Mutating a minibinder against a bacterial sulfurtransferase

The target is a bacterial sulfurtransferase: MSYTINGEEREVDSDGYLLEADFSDETVQVIAEAEGVVLTDAHWKIINYMRDKYRDDGHTPNFRNFMKDMAELMPNVDSKGMYDLFPKEGPAKQAVKIAGLPKPYGKGGY

The starting binder, our first parent sequence, is: DIDRVADRFEAKAREVFRRRDEPPERISRTRFRENGIPMEQLIFRSDGSKFIFWLAENGRLRVSRAVRRRNPARTALVIEEVRALAA

In silico complex, binder last:
């Protein structure tokens, strides 16, 4: 399975995560459309957070740390609101997919 | 080939780290793309410090930074010398 991004096929794993991160402007739009998510400013805040974490750490955070950070980043959005924004597989996993990043903690070398 | 470019960069960067008494305890490499350009992120971890480099396929660095933990002067020298490798 793959997505077409910037005219190239970008391979995904069996769980739907890109095998290699893609920071293209088109990436978020393509994957959000495939996931049935209509992007809002709240979505972009979370997506940009995930991209920034990957940029800074070389990986995305685990679910516990993600929800802790979301309490500070998104103080007006409770846990239910997070699941409403990203209803498939919970807000961390779907946000990582739509951000164009590889599977969280799916490889050794945390 | 981004992997070949990154192999050459890593080898040279390891010598800089060693000379500056910052031998890496761990090196992580992850391929990615940015606006269609093949890239590789290299993260060198040494003595609690983390050094992050984004290397483009043409051999240029897009990102070179450190999360300082111990010695800011030595960290700055490492970054400066590694940047010069990709100039």
């Amino acid at each position: 399975m793959s997505y077409t991004i910037n005219g190239e096929e970008r391979e995904v794993d069996s769980d739907g995560y890109l095998l290699e991160a893609d920071f293209s402007d088109e990436t978020v739009q393509v994957i959000a459309e495939a996931e049935g998510v209509v992007l809002t400013d709240a979505h972009w805040k979370i997506i940009n957070y995930m991209r920034d974490k990957y940029r800074d750490d070389g990986h995305t955070p685990n679910f516990r740390n993600f929800m802790k950070d979301m309490a500070e980043l998104m103080p007006n959005v409770d846990s239910k609101g997070m699941y409403d924004l990203f209803p498939k597989e919970g807000p961390a996993k779907q946000a990582v997919k739509i951000a164009g990043l590889p599977k969280p903690y799916g490889k050794g070398g945390y | 080939d981004i992997d070949r470019v990154a192999d050459r960069f890593e080898a040279k960067a390891r010598e800089v780290f060693r000379r500056r008494d910052e031998p890496p305890e761990r090196i992580s490499r992850t391929r990615f793309r940015e606006n269609g350009i093949p890239m590789e992120q290299l993260i060198f971890r040494s003595d609690g410090s983390k050094f992050i480099f984004w290397l483009a396929e043409n051999g240029r660095l897009r990102v070179s930074r450190a999360v300082r933990r111990r010695n800011p002067a030595r960290t700055a020298l490492v970054i400066e010398e590694v940047r010069a490798l990709a100039a």

Every structure and outcome here is predicted by computation, and none is measured in a laboratory.

1. We begin with p.Thr30Arg and p.Ile52Val, and the pair scores above the parent sequence, replacing it. On the binder's first strand, Thr30 only grazes target Tyr54, while the longer arginine also brushes Gly58 and Pro102. On its third strand, residue 52 stays in light contact with target Arg55 and Asp56. Such faint contacts don't tell us which mutation helps.

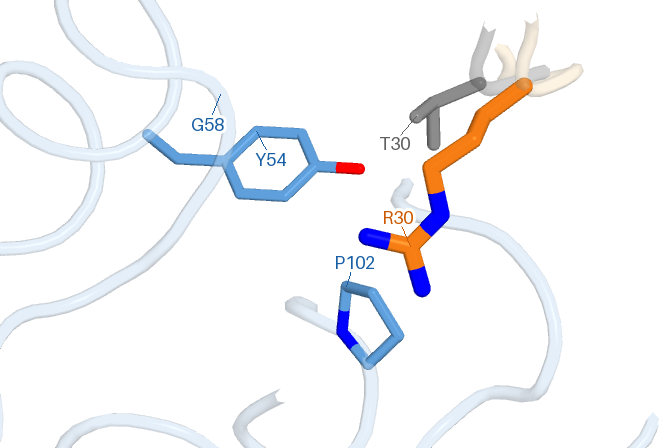
Here is p.Thr30Arg beside target Tyr54, Gly58 and Pro102, with the old side chain gray, the new one orange and target residues blue. Throughout, dashed lines are the polar contacts of just the one model drawn; a bond that most other predictions lack is treated as absent in the text.

2. With p.Arg30Phe, the binder scores far below the parent sequence. No reliable placement on the target emerges, so there are no new contacts to compare. Perhaps a rigid ring fits poorly where flexible arginine skims target Tyr54, Gly58 and Pro102.

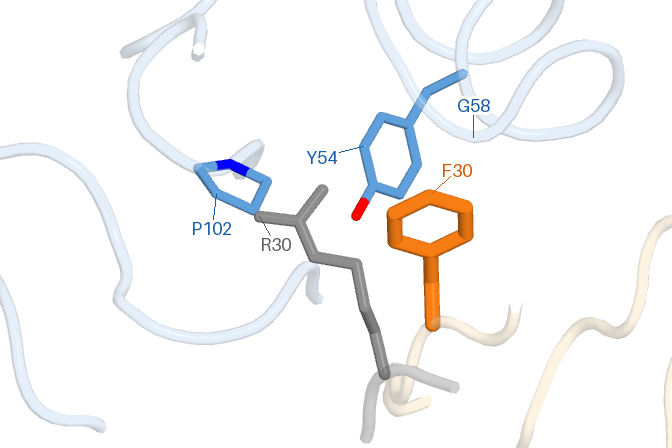
The mutation p.Arg30Phe is shown with target Tyr54, Gly58 and Pro102.

3. Next comes p.Arg31Phe, which scores below the parent sequence. The binder's arginine only brushes target Glu20 and Ala21, whereas the ring rests against Glu20. Closer contact brings no reward, probably because an acid prefers a positive neighbor.

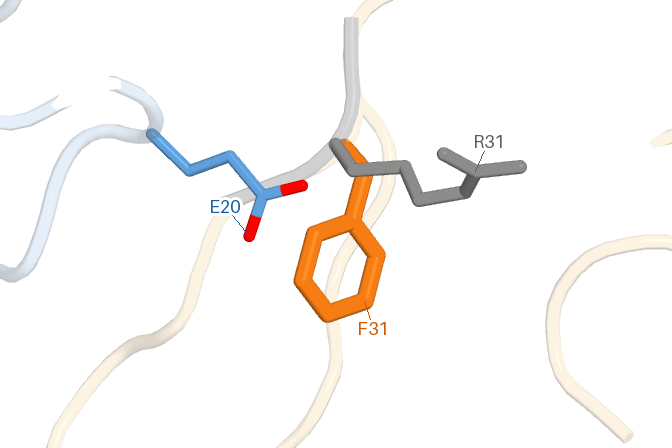
This view shows p.Arg31Phe and target Glu20.

4. Together, p.Phe32Val and p.Trp54Ser score far below the parent sequence. The binder's Phe32 lies against target Ala21 and Phe23, and its Trp54 against Phe23 and Arg55. With both rings gone, the complex cannot be modelled with confidence. Lost nonpolar surface is a plausible cause, though we can't divide the blame.

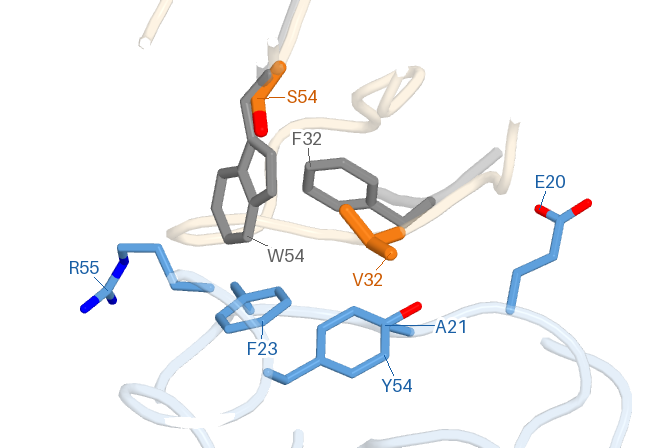
The p.Phe32Val and p.Trp54Ser variant is laid onto the earlier pose, with target Ala21, Phe23 and Arg55.

5. This trial combines p.Glu34Asp with p.Ile43Val and scores far below the parent sequence. Each side chain loses one carbon. Binder residue 34 nearly lets go of target Phe23, and residue 43, on the second strand, loses Gly58. Binder Val63 also leaves target Arg55, although Arg30 finds Tyr105. Reach seems to matter at one or both positions.

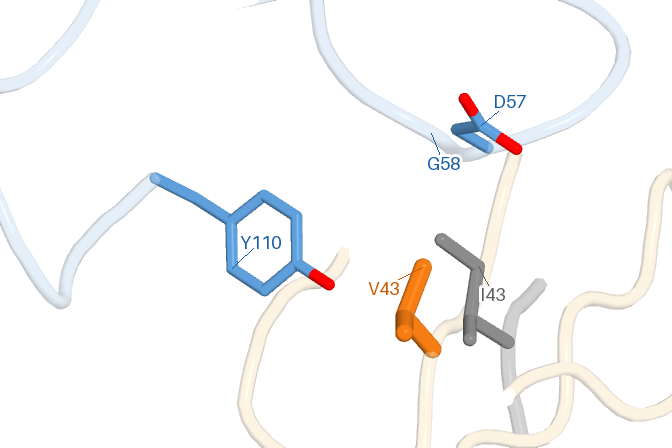
We see p.Ile43Val near target Asp57, Gly58 and Tyr110.

6. The pair p.Arg30Thr and p.Val63Ala scores below the parent sequence. The binder's restored threonine grazes only target Tyr54, and alanine, on the fourth strand, gives up valine's contact with Arg55. Binder Lys50 also loses its hydrogen bond to the target's Asp57 backbone. Either shortening could be responsible.

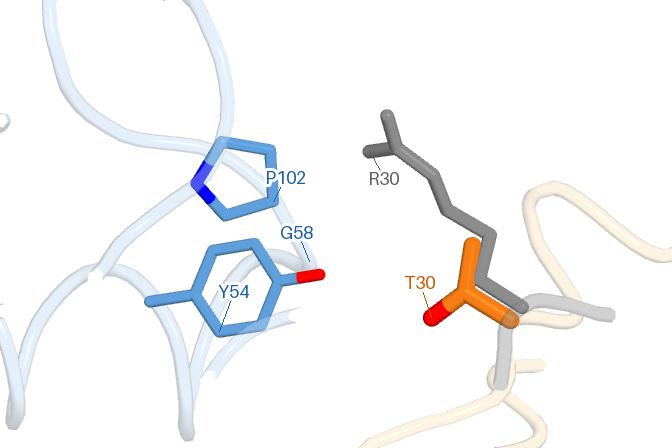
Target Tyr54, Gly58 and Pro102 accompany p.Arg30Thr.

7. Now p.Val67Ala scores about level with the parent sequence, which we keep. Valine or alanine, this fourth-strand binder residue only skims target Asp56 and Asp57, so there appears to be little to lose. Binder Arg65 moves near the similarly charged target Arg55, without evident cost.

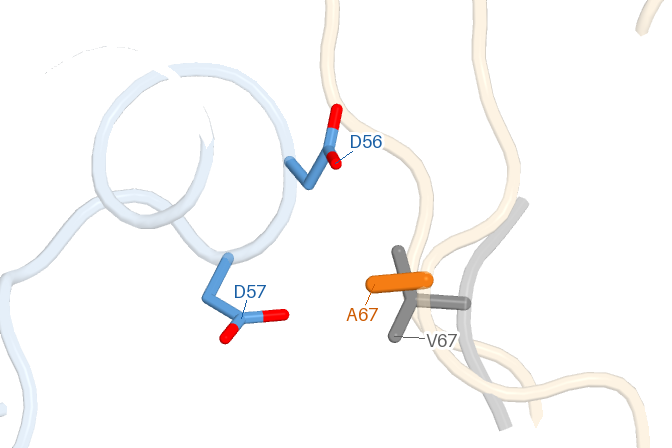
The close-up shows p.Val67Ala with target Asp56 and Asp57.

8. Introducing p.Glu22Leu and p.Trp54Tyr gives a binder that scores below the parent sequence. Its loop residue 22 makes no lasting contact in either form. Tyrosine keeps tryptophan's contact with target Arg55 but loses Phe23, and binder Val63 slips off Arg55. A new salt bridge from binder Lys50 to target Asp57 apparently doesn't compensate, though the loop mutation may also contribute.

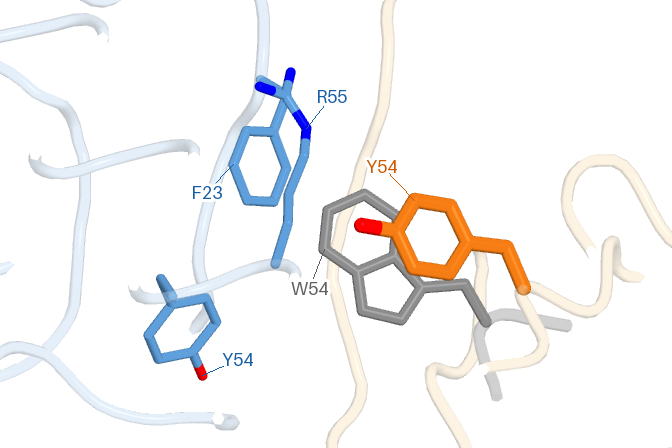
Here p.Trp54Tyr appears with target Phe23, Tyr54 and Arg55.

9. On its own, p.Lys50Asn scores above the parent sequence and takes its place. The third-strand lysine leans on target Asp57 and hydrogen-bonds to its backbone. Asparagine bonds to both Asp57 and the Asp56 backbone, suggesting that a short amide suits this helix end. Binder Gln41 gains a bond to the target's Arg55 backbone, while Ile43 and Val67 settle against Asp57 and Asp56, respectively. These gains seem to outweigh binder Trp54 leaving target Phe23 and Val63 leaving Arg55.

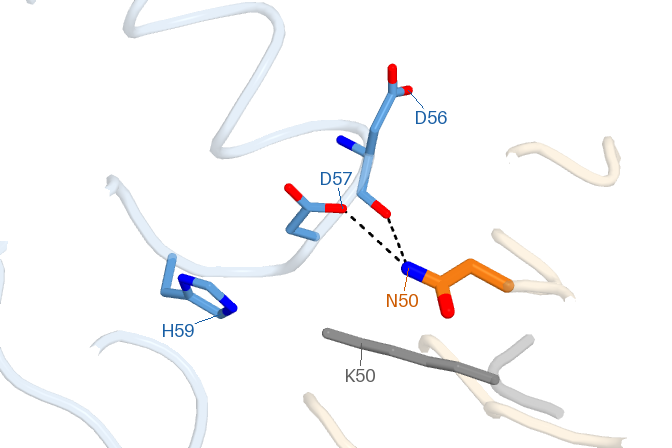
The mutation p.Lys50Asn is drawn with target Asp56, Asp57 and His59.

10. We try p.Phe32Ala, and it scores below the parent sequence. Alanine still meets target Ala21 but no longer reaches Phe23. The binder repositions, bringing its Trp54 onto target Phe23 and Tyr54, while losing its Arg31 salt bridge to Glu20 and its Ile43 contact with Asp57. The ring probably helps hold the first strand in place.

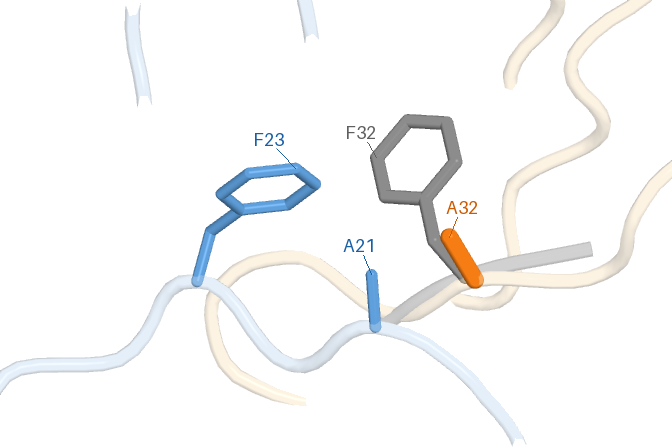
This is p.Phe32Ala beside target Ala21 and Phe23.

11. Making p.Arg31Gln and p.Arg33Ile together scores far below the parent sequence. Binder Arg31 forms a salt bridge with target Glu20. Binder Arg33 forms another with Glu8, despite lying against positive Arg10, and its backbone hydrogen-bonds to those of Ala21 and Phe23. Without these arginines, no dependable binding arrangement is predicted, plausibly because both charge pairs vanish.

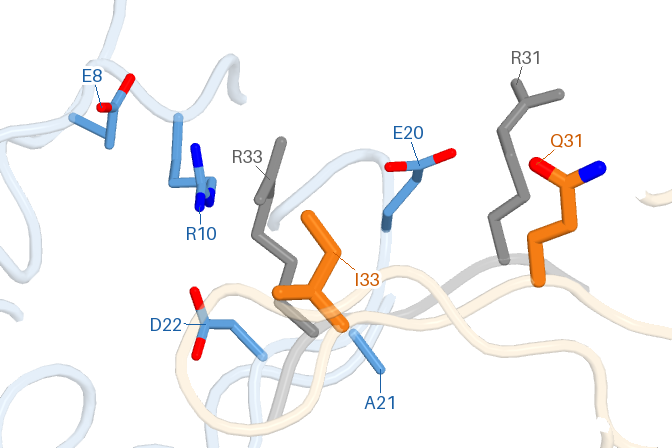
Target Glu8, Arg10 and Glu20 are drawn with p.Arg33Ile and p.Arg31Gln.

12. The combination of p.Arg31His and p.Gln41Trp scores far below the parent sequence. Histidine touches target Glu20 without the salt bridge. On the binder's second strand, tryptophan trades glutamine's bond to the target's Arg55 backbone for contact with Gly58. Binder Ile43 and Asn50 both lose interactions with target Asp57, so the bulky ring may be crowding this patch.

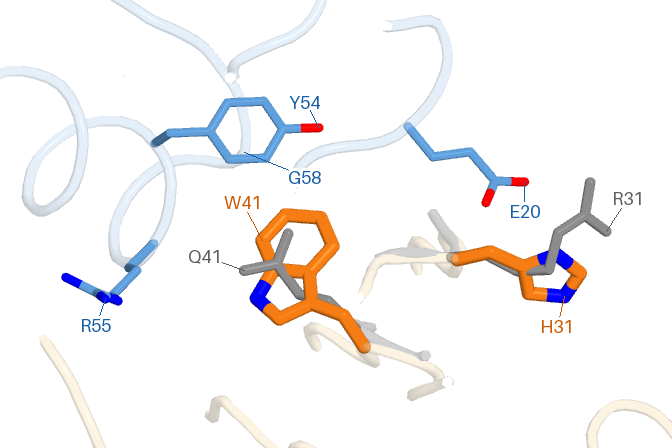
We see p.Gln41Trp and p.Arg31His with target Glu20, Arg55 and Gly58.

13. With p.Arg31Ala and p.Arg33Asn, the design scores far below the parent sequence. Binder Ala31 still touches target Glu20, and Asn33 meets Asp22 and retains the backbone bonds to Ala21 and Phe23. Both salt bridges are gone, however, which suggests that backbone pairing needs the support of these charges.

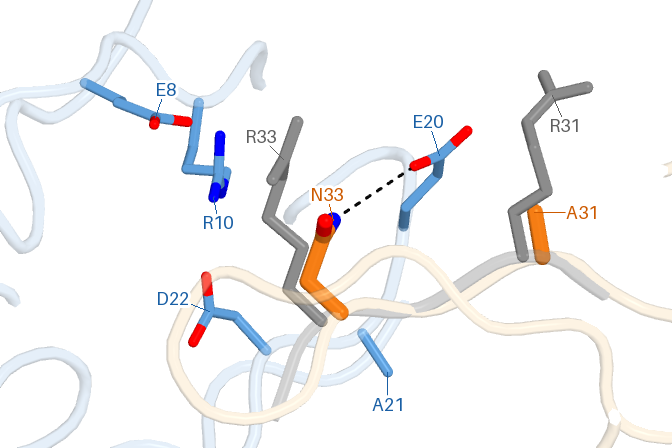
The view shows p.Arg33Asn and p.Arg31Ala with target Glu8, Glu20 and Asp22.

14. Here p.Ile43Met joins p.Val52Ile, and the result scores far below the parent sequence. Binder residue 43 loosens against target Asp57, as does residue 52 against Asp56. Binder Gln41 loses its hydrogen bond to the target's Arg55 backbone, and Asn50 its bond to Asp57. All four changed or affected side chains face one short stretch, which seems sensitive to shape.

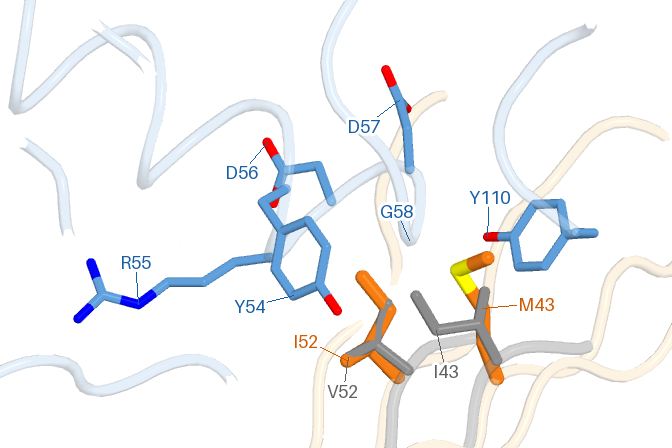
Both p.Ile43Met and p.Val52Ile appear with target Arg55, Asp56, Asp57 and Gly58.

15. We return to p.Val67Ala, which scores far below the parent sequence. Since Asn50 arrived, binder Val67 has rested on target Asp56, and alanine loses that contact. The binder shifts, its Ile43 leaves target Asp57, and Asn50 loses both hydrogen bonds, despite new contacts elsewhere. A mutation that is neutral in trial 7 is costly here, presumably because valine now supports the interface.

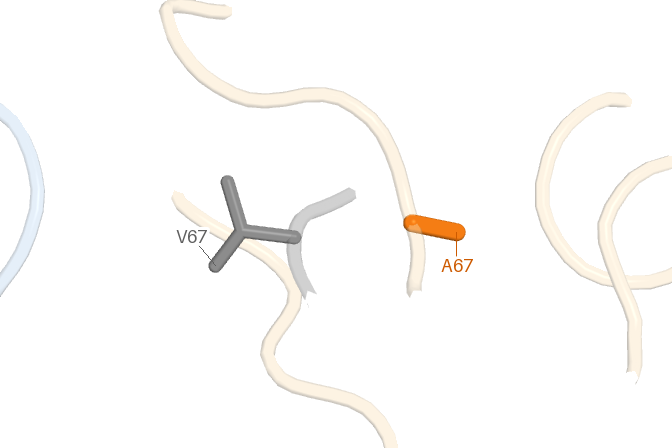
For p.Val67Ala, the old binder is laid onto the new pose, with no target residue close enough to draw.

16. The mutation p.Trp54Glu scores above the parent sequence and is carried forward. The binder's tryptophan lies against target Arg55, whereas glutamate forms a salt bridge with it. Binder Arg65 gains a hydrogen bond to that arginine's backbone, and Gln41 switches its bond to target Tyr54's backbone. Unlike the serine and tyrosine tried earlier, glutamate supplies an opposite charge, which likely explains the gain.

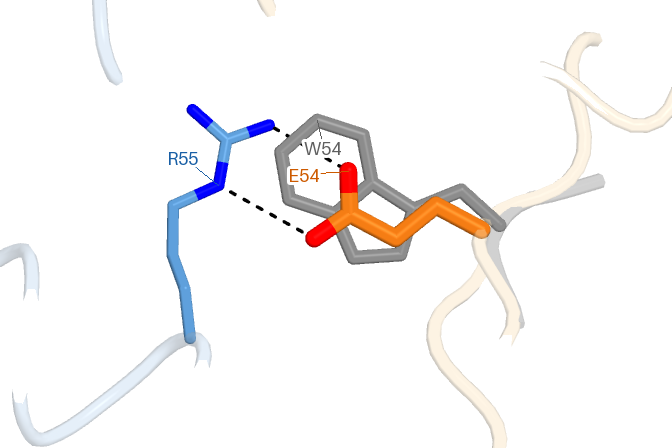
Here is p.Trp54Glu with target Arg55.

17. Paired, p.Arg26Asp and p.Gln41Met score above the parent sequence and become the new parent. Binder residue 26 has no persistent target contact either way. Methionine exchanges glutamine's backbone bond for packing against target Tyr54 and Arg55, and binder Arg30 gains a bond to the Gly58 backbone. A flexible nonpolar chain may fit where tryptophan does not, but the charge reversal could also help.

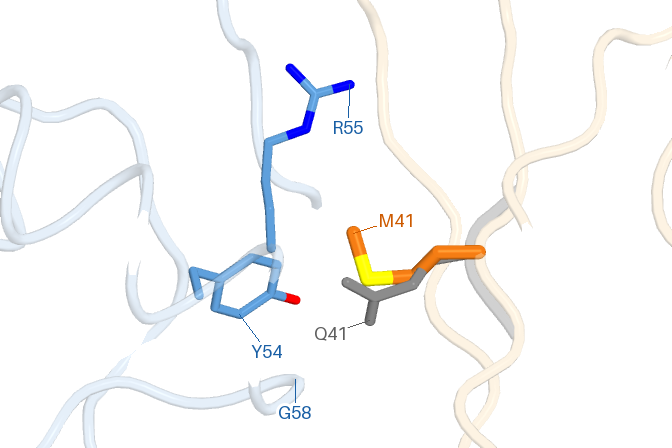
The mutation p.Gln41Met is shown with target Tyr54, Arg55 and Gly58.

18. Adding p.Ser49Val and p.Ala66Lys scores below the parent sequence. Binder residue 49 stays clear of the target. Lysine reaches from the fourth strand, where alanine makes no contact, to touch target Asp56 and form a salt bridge with Asp57. New hydrogen bonds appear, but binder Arg30, Met41 and Ile43 lose their packing against target Tyr54, Arg55 and Asp57, respectively.

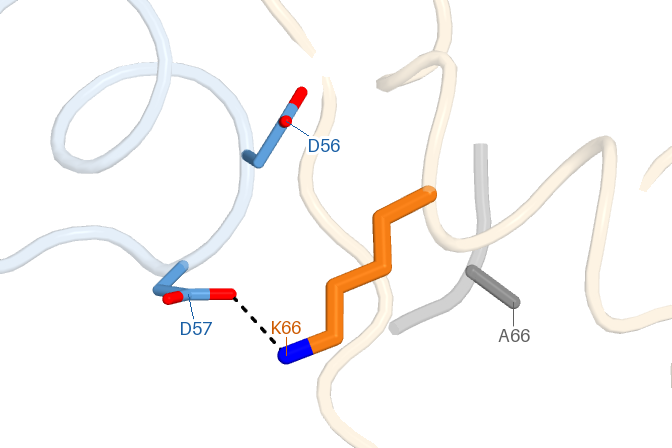
With the old binder laid onto the new pose, p.Ala66Lys appears beside target Asp56 and Asp57.

19. Taken alone, p.Ala66Lys scores below the parent sequence, so it needs no second mutation to do harm. The salt bridge to target Asp57 forms again, but binder Met41 leaves Arg55, Ile43 leaves Asp57, and Arg65 loses its backbone bond. Binder Arg62 also approaches positive target Arg55. The new charge pair seems to cost more than it returns.

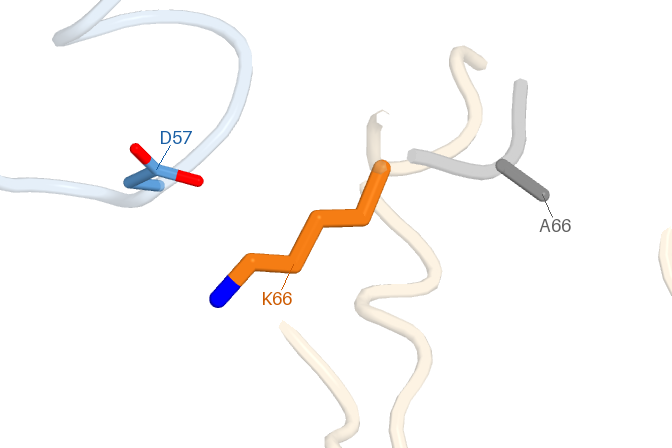
Target Asp57 is drawn with p.Ala66Lys, the old binder again laid onto the new pose.

The best design comes from trial 17 and carries p.Arg26Asp, p.Thr30Arg, p.Gln41Met, p.Lys50Asn, p.Ile52Val and p.Trp54Glu. It scores far above the starting binder, with a confidently predicted interface: DIDRVADRFEAKAREVFRRRDEPPEDISRRRFRENGIPMEMLIFRSDGSNFVFELAENGRLRVSRAVRRRNPARTALVIEEVRALAA

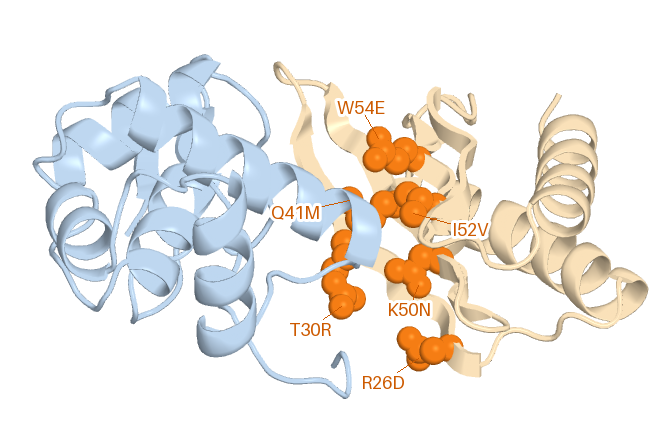
The final complex has the target in pale blue, the binder in pale orange and side chains that differ from the start as orange spheres.

So what does this target want? At its Glu20 to Ser24 loop, the predictions favor a backbone-paired binder strand, with an aromatic ring at 32 against target Ala21 and Phe23, and arginines at 31 and 33 for Glu20 and Glu8.

At the target's Tyr54 to Gly58 helix end, they favor an acid at binder position 54 for Arg55, a short amide at 50 for hydrogen bonding, and valine at 67 against Asp56. The best model surrounds these with Arg30, nonpolar Met41, Ile43 and Val52, and salt bridges from binder Glu34, Arg65 and Arg68 to target Arg55, Asp56 and Asp57, respectively.

The predictions argue against phenylalanine at binder position 30, replacing the arginines at 31 and 33, shrinking 32 or 67, and adding lysine at 66, whose salt bridge comes at the expense of existing packing.